# Mutations in a nanobody against a Bacteroidota UPF0102 protein

A binder at this site had to pair with the polar backbone of an exposed strand while covering a neighboring helix that mixed leucines with polar and charged side chains. The target was the UPF0102 protein HOH53_03595 from Bacteroidota, and the binder was a nanobody. All structures and binding effects described here were computed, and none was measured.

Target sequence: MADHNDLGDLGEDLAVSHLMKSGYSILDRNWRYGREEIDIIALKDNDLAIVEVKTRASDYFGNPEEFVSRKKQAHLIRAANAYVQRNDLDVEVRFDVVGIILNQDAQ

Starting nanobody: QVQLQESGGGSVQPGGSLTLSCAASGYTSSIDVMGWFRQAPGKENEGVAAIPIEKGITTYADSVKGRFTISRDNAKDTVYLRMNSLKPEDTAIYYCASLVPLPRPNWFYLYWGQGTQVTVSS

A model of the two together, with the target as the first chain:
Amino acid sequence: MADHNDLGDLGEDLAVSHLMKSGYSILDRNWRYGREEIDIIALKDNDLAIVEVKTRASDYFGNPEEFVSRKKQAHLIRAANAYVQRNDLDVEVRFDVVGIILNQDAQ
Amino acid sequence: QVQLQESGGGSVQPGGSLTLSCAASGYTSSIDVMGWFRQAPGKENEGVAAIPIEKGITTYADSVKGRFTISRDNAKDTVYLRMNSLKPEDTAIYYCASLVPLPRPNWFYLYWGQGTQVTVSS
Repeated sequence: MADHNDLGDLGEDLAVSHLMKSGYSILDRNWRYGREEIDIIALKDNDLAIVEVKTRASDYFGNPEEFVSRKKQAHLIRAANAYVQRNDLDVEVRFDVVGIILNQDAQ
Repeated sequence: QVQLQESGGGSVQPGGSLTLSCAASGYTSSIDVMGWFRQAPGKENEGVAAIPIEKGITTYADSVKGRFTISRDNAKDTVYLRMNSLKPEDTAIYYCASLVPLPRPNWFYLYWGQGTQVTVSS
């Protein structure tokens, strides 16, 4: 039986597939800058999406953005700006959250 | 709800081949992506391959690229994982998974099956 504690990495892999279906190119994953880690860096047209993937137990339905604090968002955006500068990208940076609910009832 | 049932696991020697099947049932018209992950004893879950149900690009873990192929039978709500050139490190329980969007934006349910054992040993 799959361990719920480490299913977050699976959710991230499936979120990557969803993003690519939506027209994004995946530039990097789990990109580290100092103490920060950006789950997914994806590009569509001139929009660079900094995507955080959050997993939750079943039966919880808050908006996914509610699970990333303003402080955490600011840290991730600063890391994203470093990524843009290091790779000399000409893009608009945006922050997105993908929420994944682990459906315990399907077990 | 979506139910997933894996089949096709077994034992093979290194260099051998197996094809896994995953049959989806229930509210399958709402599935966005299907895929496979695996868990070897004492290790974390590892994503293996994914296929969007609509138009899109299949994806693979680096460790299986070139050896595994994910495919889909649209008429039967079934996804396959063809595994060639199998190695002992491919030994794991293989799980089928599906991603289903909620009515709320940017939320998805993750469903997975009970798994099927693949053993590669000389």

Numbering ran sequentially along each chain, without an antibody numbering scheme. In the starting model, the binder's CDR3 loop paired with the target strand from Gly99 to Ile101, while CDR1 and CDR2 faced the target helix around His18 and Lys21. Every mutation was made in the binder, and each design was compared with the working design, the best one up to that point.

## CDR3 between strand and helix

After R104I+W107Q, predicted affinity was about level with the starting nanobody, which remained the working design. Binder Arg104 had touched target Phe61 and hydrogen bonded to its backbone, whereas isoleucine found no lasting partner. Binder Trp107 had spread across target Arg56, Pro64, Phe67, Gly99 and Ile101. Glutamine kept Pro64 and hydrogen bonded to Arg56, which may have offset the lost surface.

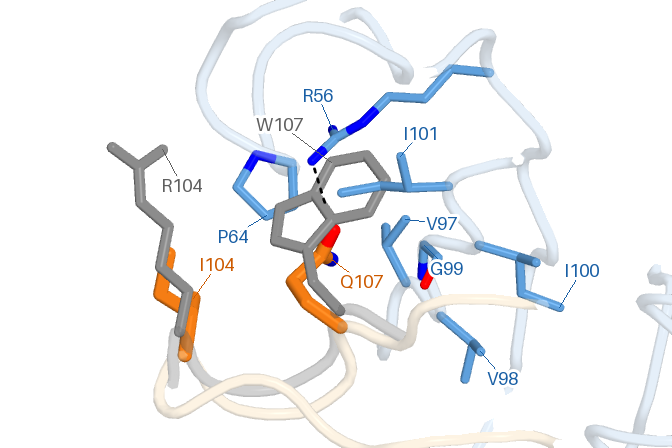
R104I+W107Q near target Arg56, Pro64 and Ile101, with old side chains in gray, new ones in orange and target residues in blue. Only one of the repeated predictions is pictured each time, with dashes for its possible hydrogen bonds; a bond that most other predictions lack is treated as absent in the text.

With D32E+F108Y in place, predicted binding fell sharply. Binder Glu32 preserved the aspartate's hydrogen bond to target His18 and salt bridge to Lys21. Binder Tyr108 kept the phenylalanine's contacts and added a hydrogen bond to His18. Binder Val33 and Pro52 lost contact with the helix, but these small shifts hardly explained so large a drop.

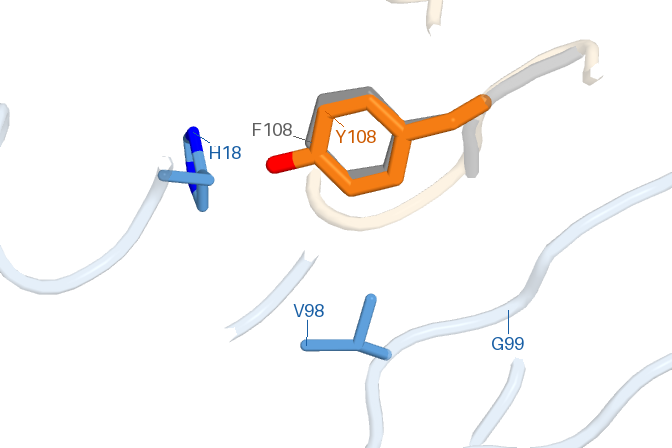
F108Y beside target His18, Val98 and Gly99.

L99Y shifted predicted binding very unfavorably. Binder Leu99 had rested against target Leu14 and Ile100, where helix met strand, and the tyrosine variant could not be placed reliably. A rigid ring with a hydroxyl probably suited this nonpolar junction poorly.

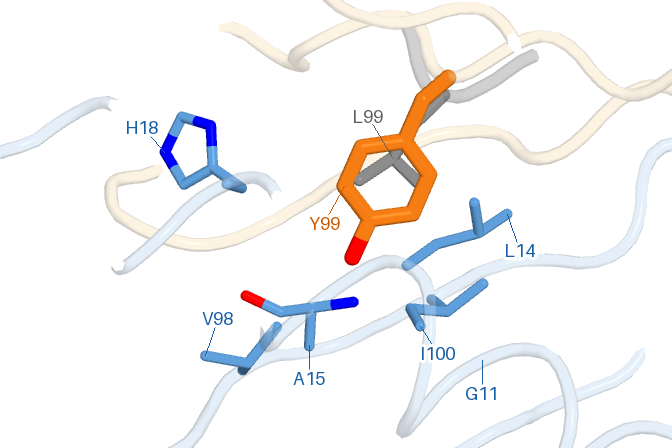
L99Y among target Leu14, His18, Val98 and Ile100.

## CDR2 and the strand edge

A50L+N106G left the modelled hold on the target tighter, and the pair entered the working design. Binder Ala50 had only grazed target Leu14 and Ser17, while leucine reached far enough to lie against Asp13 and Leu14. Binder Gly106 kept the asparagine's backbone hydrogen bond to target Gly99, and the backbones of binder Asp32 and Ile53 gained bonds to target Lys21. Fuller coverage of the helix was a plausible cause, though this design could not apportion credit.

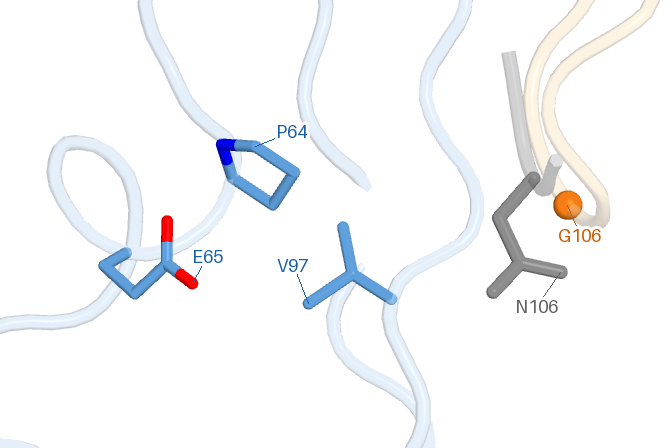
N106G near target Pro64, Glu65 and Val97.

Y109T was predicted to strengthen binding and was also carried forward. Binder Tyr109 had touched target Phe61, Ile101 and Asn103, whereas threonine touched only Asn103. Nearby, binder Trp107 traded target Phe67 for Arg56. Because the gain came with less contact at the mutated position, a compact, beta-branched residue may have helped by favoring the extended backbone needed for strand pairing.

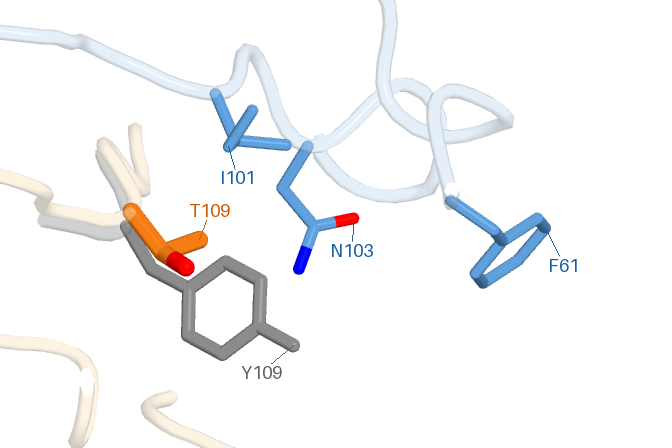
Y109T beside target Phe61, Ile101 and Asn103.

After R104N+Y111L, predicted affinity was lower than in the working design. Binder Arg104 had by then settled against target Glu66, but asparagine only brushed Phe61 and Gly62. Binder Leu111 did not maintain the tyrosine's contact with target Asn103. The binder also shifted and lost its backbone hydrogen bonds to target Lys21, an effect that either mutation could have caused.

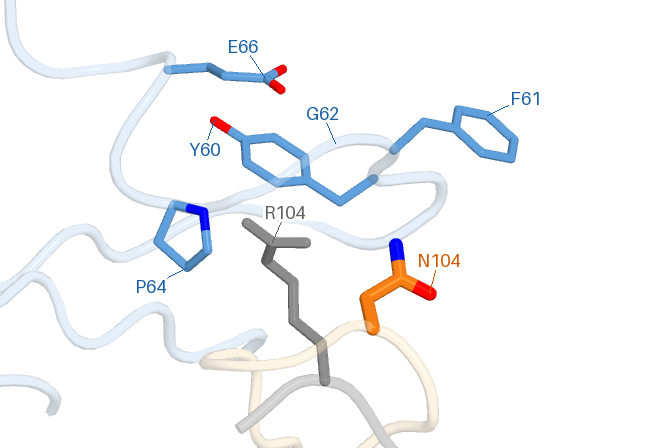
R104N near target Phe61, Gly62 and Glu66.

## Around target Leu14, His18 and Lys21

With L99S in place, predicted binding dropped steeply, and no dependable bound arrangement emerged. Serine was presumably too short and polar to replace binder Leu99 against target Leu14 and Ile100. Together with the tyrosine result, this suggested a need for both nonpolar character and a suitable size.

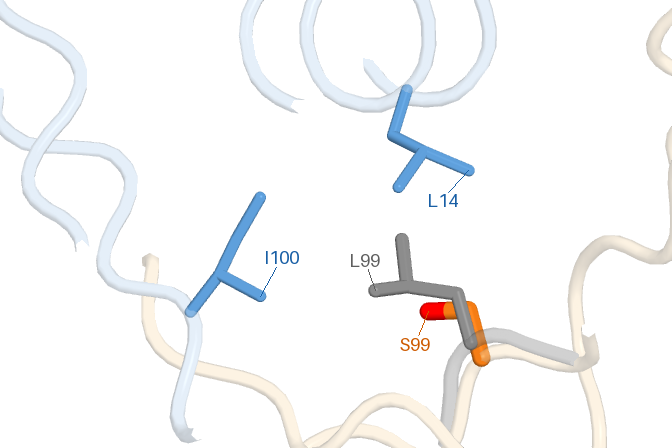
L99S, laid onto the working design's pose, beside target Leu14 and Ile100.

D32E+V33L moved predicted binding strongly in the unfavorable direction. Binder Glu32 still hydrogen bonded to target His18 but lost the aspartate's salt bridge and backbone bond to Lys21. Binder Leu33 touched target Ser17, as valine had. Both designs containing glutamate had fared badly, hinting that its extra methylene was unwelcome, although each carried a second mutation.

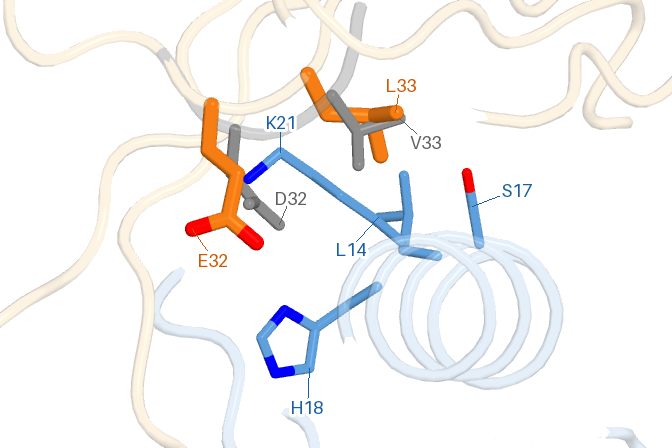
D32E+V33L facing target Leu14, Ser17, His18 and Lys21.

G106D left the modelled hold much looser. Binder Asp106 kept glycine's backbone bond to target Gly99, and its side chain touched Val98 and hydrogen bonded to His18. Meanwhile, binder Asp32 lost its own bond to His18, and binder Leu99 parted from target Ile100. The new carboxylate seemed to compete for the histidine while bringing charge close to a nonpolar surface.

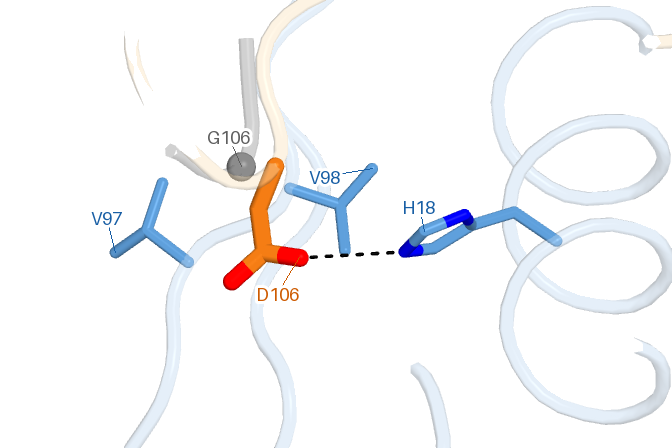
G106D beside target His18, Val97 and Val98.

D32T was predicted to weaken binding greatly, and its placement on the target was uncertain. Binder Asp32 had linked target His18 and Lys21 through hydrogen bonds and a salt bridge. Neutral threonine could not form that salt bridge, so this isolated mutation supported a role for the short acidic side chain.

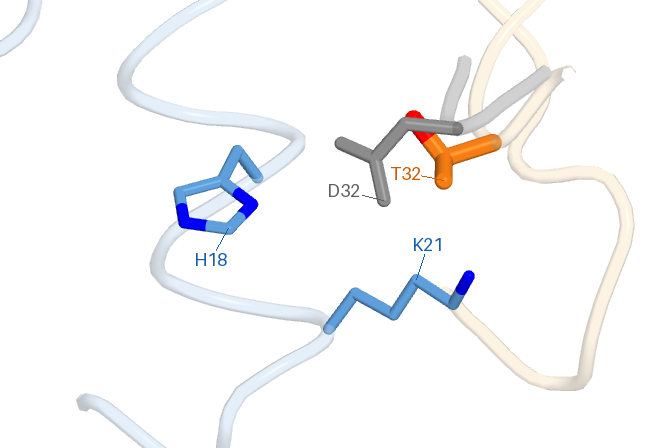
D32T facing target His18 and Lys21.

## The CDR2 rim and the paired strand

After T59D+F108G, predicted affinity was far lower, with no reliable model of the complex. Binder Thr59 had only skimmed target Met20, whereas binder Phe108 had lain against target His18 and Val98 and paired with the backbone of Gly99 and Ile101. Removing the ring seemed the likelier cause, but the added charge could not be excluded.

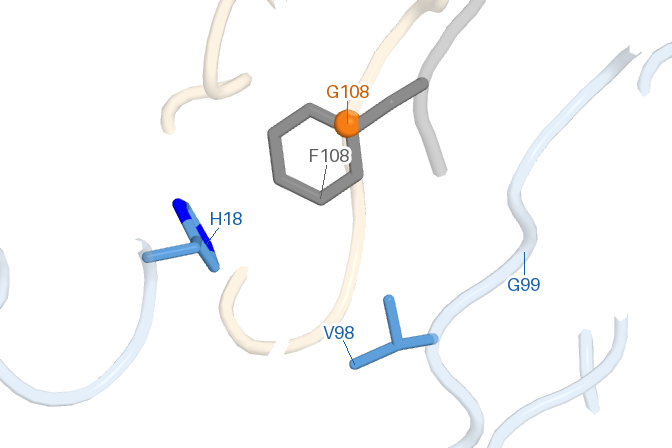
F108G beside target His18, Val98 and Gly99.

With F108K alone in place, predicted binding also fell sharply. Binder Lys108 retained the backbone pairing and the contact with target His18 but lost Val98. New hydrogen bonds from binder Arg104 and Trp107 to the target backbone did not compensate. The position appeared to prefer a wholly nonpolar ring, consistent with the poor designs containing tyrosine and glycine.

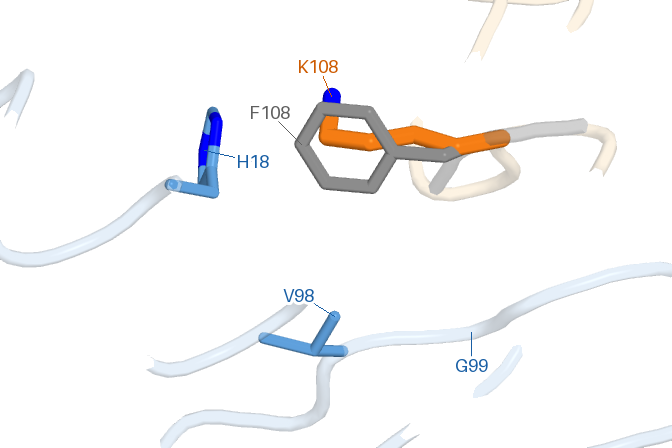
F108K beside target His18, Val98 and Gly99.

P52L+Y111A shifted predicted binding very unfavorably and left the binder without a trustworthy position. Binder Pro52 had touched target Lys21, and binder Tyr111 had touched target Asn103. Replacing proline could have loosened CDR2, while alanine removed most of a contacting side chain, and the two effects could not be separated.

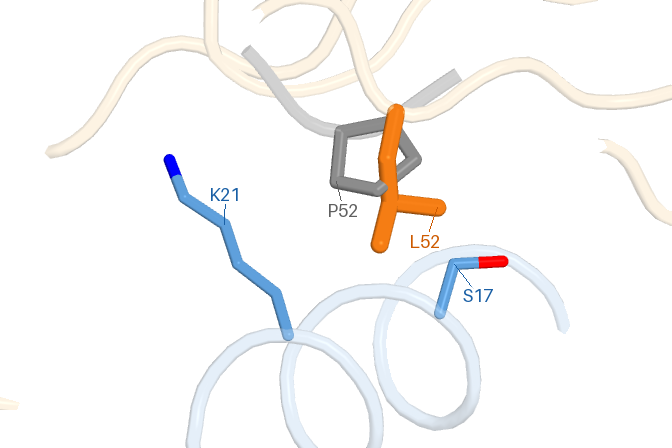
P52L near target Ser17 and Lys21.

## The helix face and the flanks of the strand

L50V left the modelled hold looser. Binder Leu50 had spanned target Asp13, Leu14 and Ser17, but the shorter valine reached only Leu14. Binder Leu110 also lost contact with target Leu14. This single mutation suggested that leucine's reach mattered and had contributed to the earlier gain from A50L+N106G.

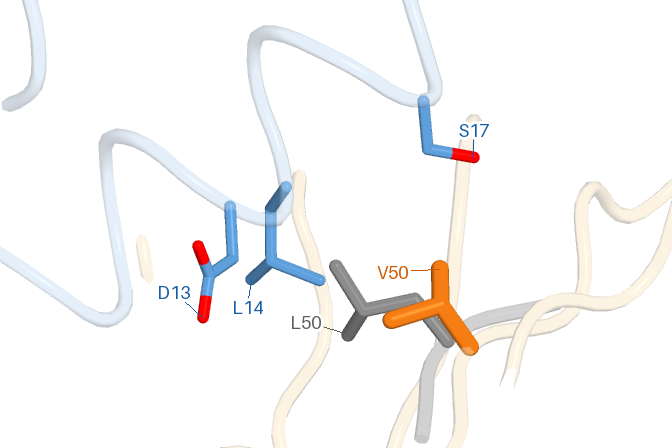
L50V facing target Asp13, Leu14 and Ser17.

T109W was predicted to weaken binding. Where binder Thr109 had touched only target Asn103, tryptophan also reached Ser58, Phe61 and Ile101. Binder Trp107 moved from target Arg56 back to Phe67, the arrangement seen with Tyr109. Both aromatic residues had thus covered more surface than threonine and fared worse.

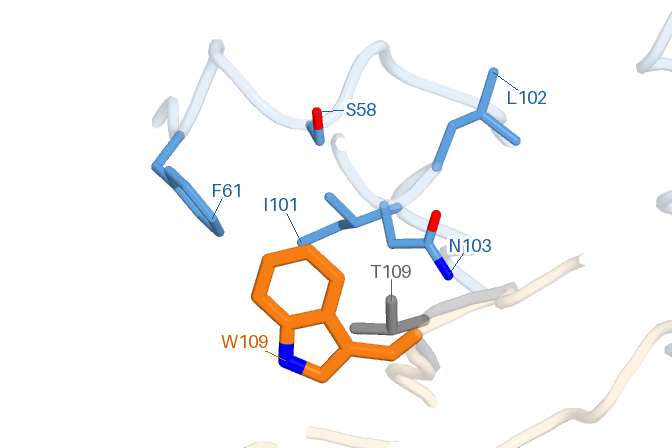
T109W among target Ser58, Phe61, Ile101 and Asn103.

After R104Q+L110A, predicted affinity dropped far below that of the working design. Binder Gln104 touched target Phe61 in place of Glu66. Binder Ala110 lost the leucine's contacts with target Leu14 and Leu102 and its backbone bond to Asn103, keeping only the bond to Ile101. Since Arg104 had once been replaced without a net penalty, the missing leucine was the stronger suspect, though it was never isolated.

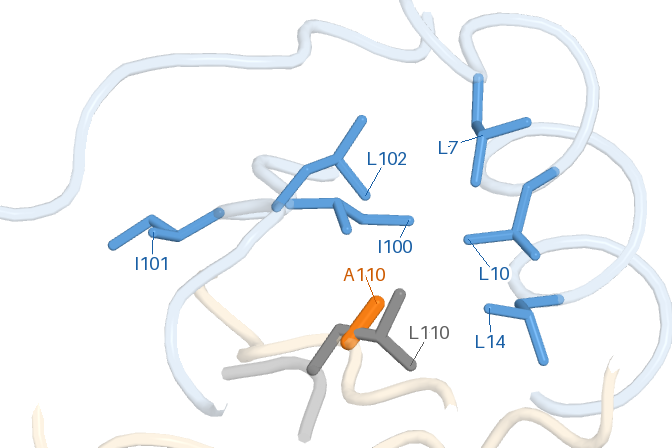
L110A among target Leu10, Leu14, Ile100 and Leu102.

With T109I in place, predicted binding stayed about level, and threonine was retained. Binder Ile109 touched target Ile101 instead of Asn103, suggesting that the hydroxyl was dispensable. Binder Trp107 regained target Phe67 here too, so that contact alone could not explain the aromatic results. Compact, beta-branched shape was what the better residues shared.

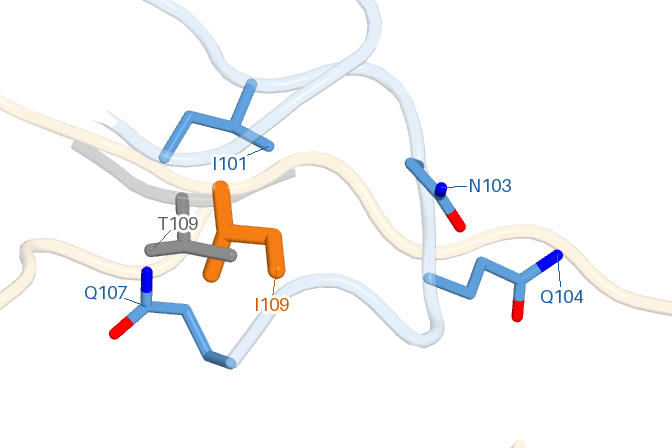
T109I near target Ile101, Asn103 and Gln107.

L99E+G106N shifted predicted binding unfavorably. Binder Glu99 gave up the leucine's contacts with target Leu14 and Ile100 and made only glancing contact with Lys21. Binder Asn106, unlike glycine, touched target Val98 and hydrogen bonded to His18, while binder Asp32 again lost its bond to that histidine. The contacts did not explain why this loss was milder than with tyrosine or serine at position 99.

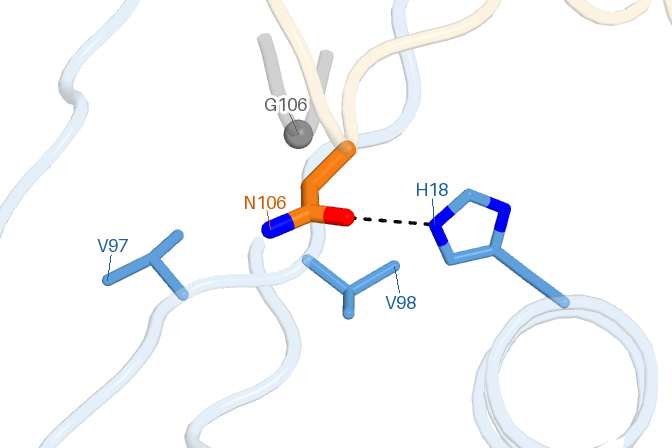
G106N beside target His18, Val97 and Val98.

V33A+L50D left the modelled hold much looser. Binder Ala33 scarcely reached target Ser17, which valine had touched. Binder Asp50 kept contact with target Leu14 and hydrogen bonded to Ser17, but no longer lay against Asp13, whose like charge may have repelled it. Binder Asp32, Pro52 and Ile53 also lost contacts with target Lys21. Neither mutation could be blamed alone.

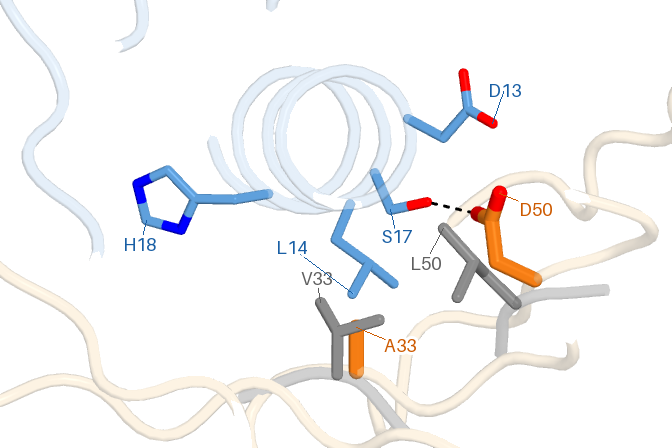
V33A+L50D facing target Asp13, Leu14, Ser17 and His18.

## The complete interface

The best design overall carried A50L+N106G+Y109T. It was predicted to bind far better than the starting nanobody, and its interface was modelled with confidence.

Final nanobody: QVQLQESGGGSVQPGGSLTLSCAASGYTSSIDVMGWFRQAPGKENEGVALIPIEKGITTYADSVKGRFTISRDNAKDTVYLRMNSLKPEDTAIYYCASLVPLPRPGWFTLYWGQGTQVTVSS

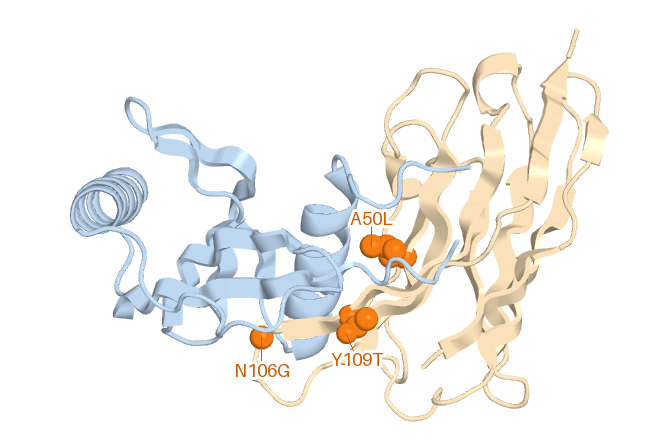
The whole final complex, with the target in pale blue, the binder in pale orange and the side chains that differ from the start as orange spheres.

The predictions favored a CDR3 whose backbone paired with target Gly99, Ile101 and Asn103, flanked by well-fitted nonpolar side chains. Binder Leu50, Leu99 and, less certainly, Leu110 covered target Leu14 and its neighbors, while Phe108 lay against target His18 and Val98. On the polar part of the helix, they favored aspartate at binder position 32, engaging target His18 and Lys21. Glycine suited binder position 106, and threonine or isoleucine suited position 109. Binder Arg104 and Trp107 could be replaced together with little predicted change.

The predictions disfavored shortening the binder's leucines, placing polar or charged groups at positions 99 and 108, adding an acid at 106, and putting a large ring at 109. Extra hydrogen bonds to target His18 repeatedly accompanied weaker predicted binding, so fit appeared to matter more than added contact.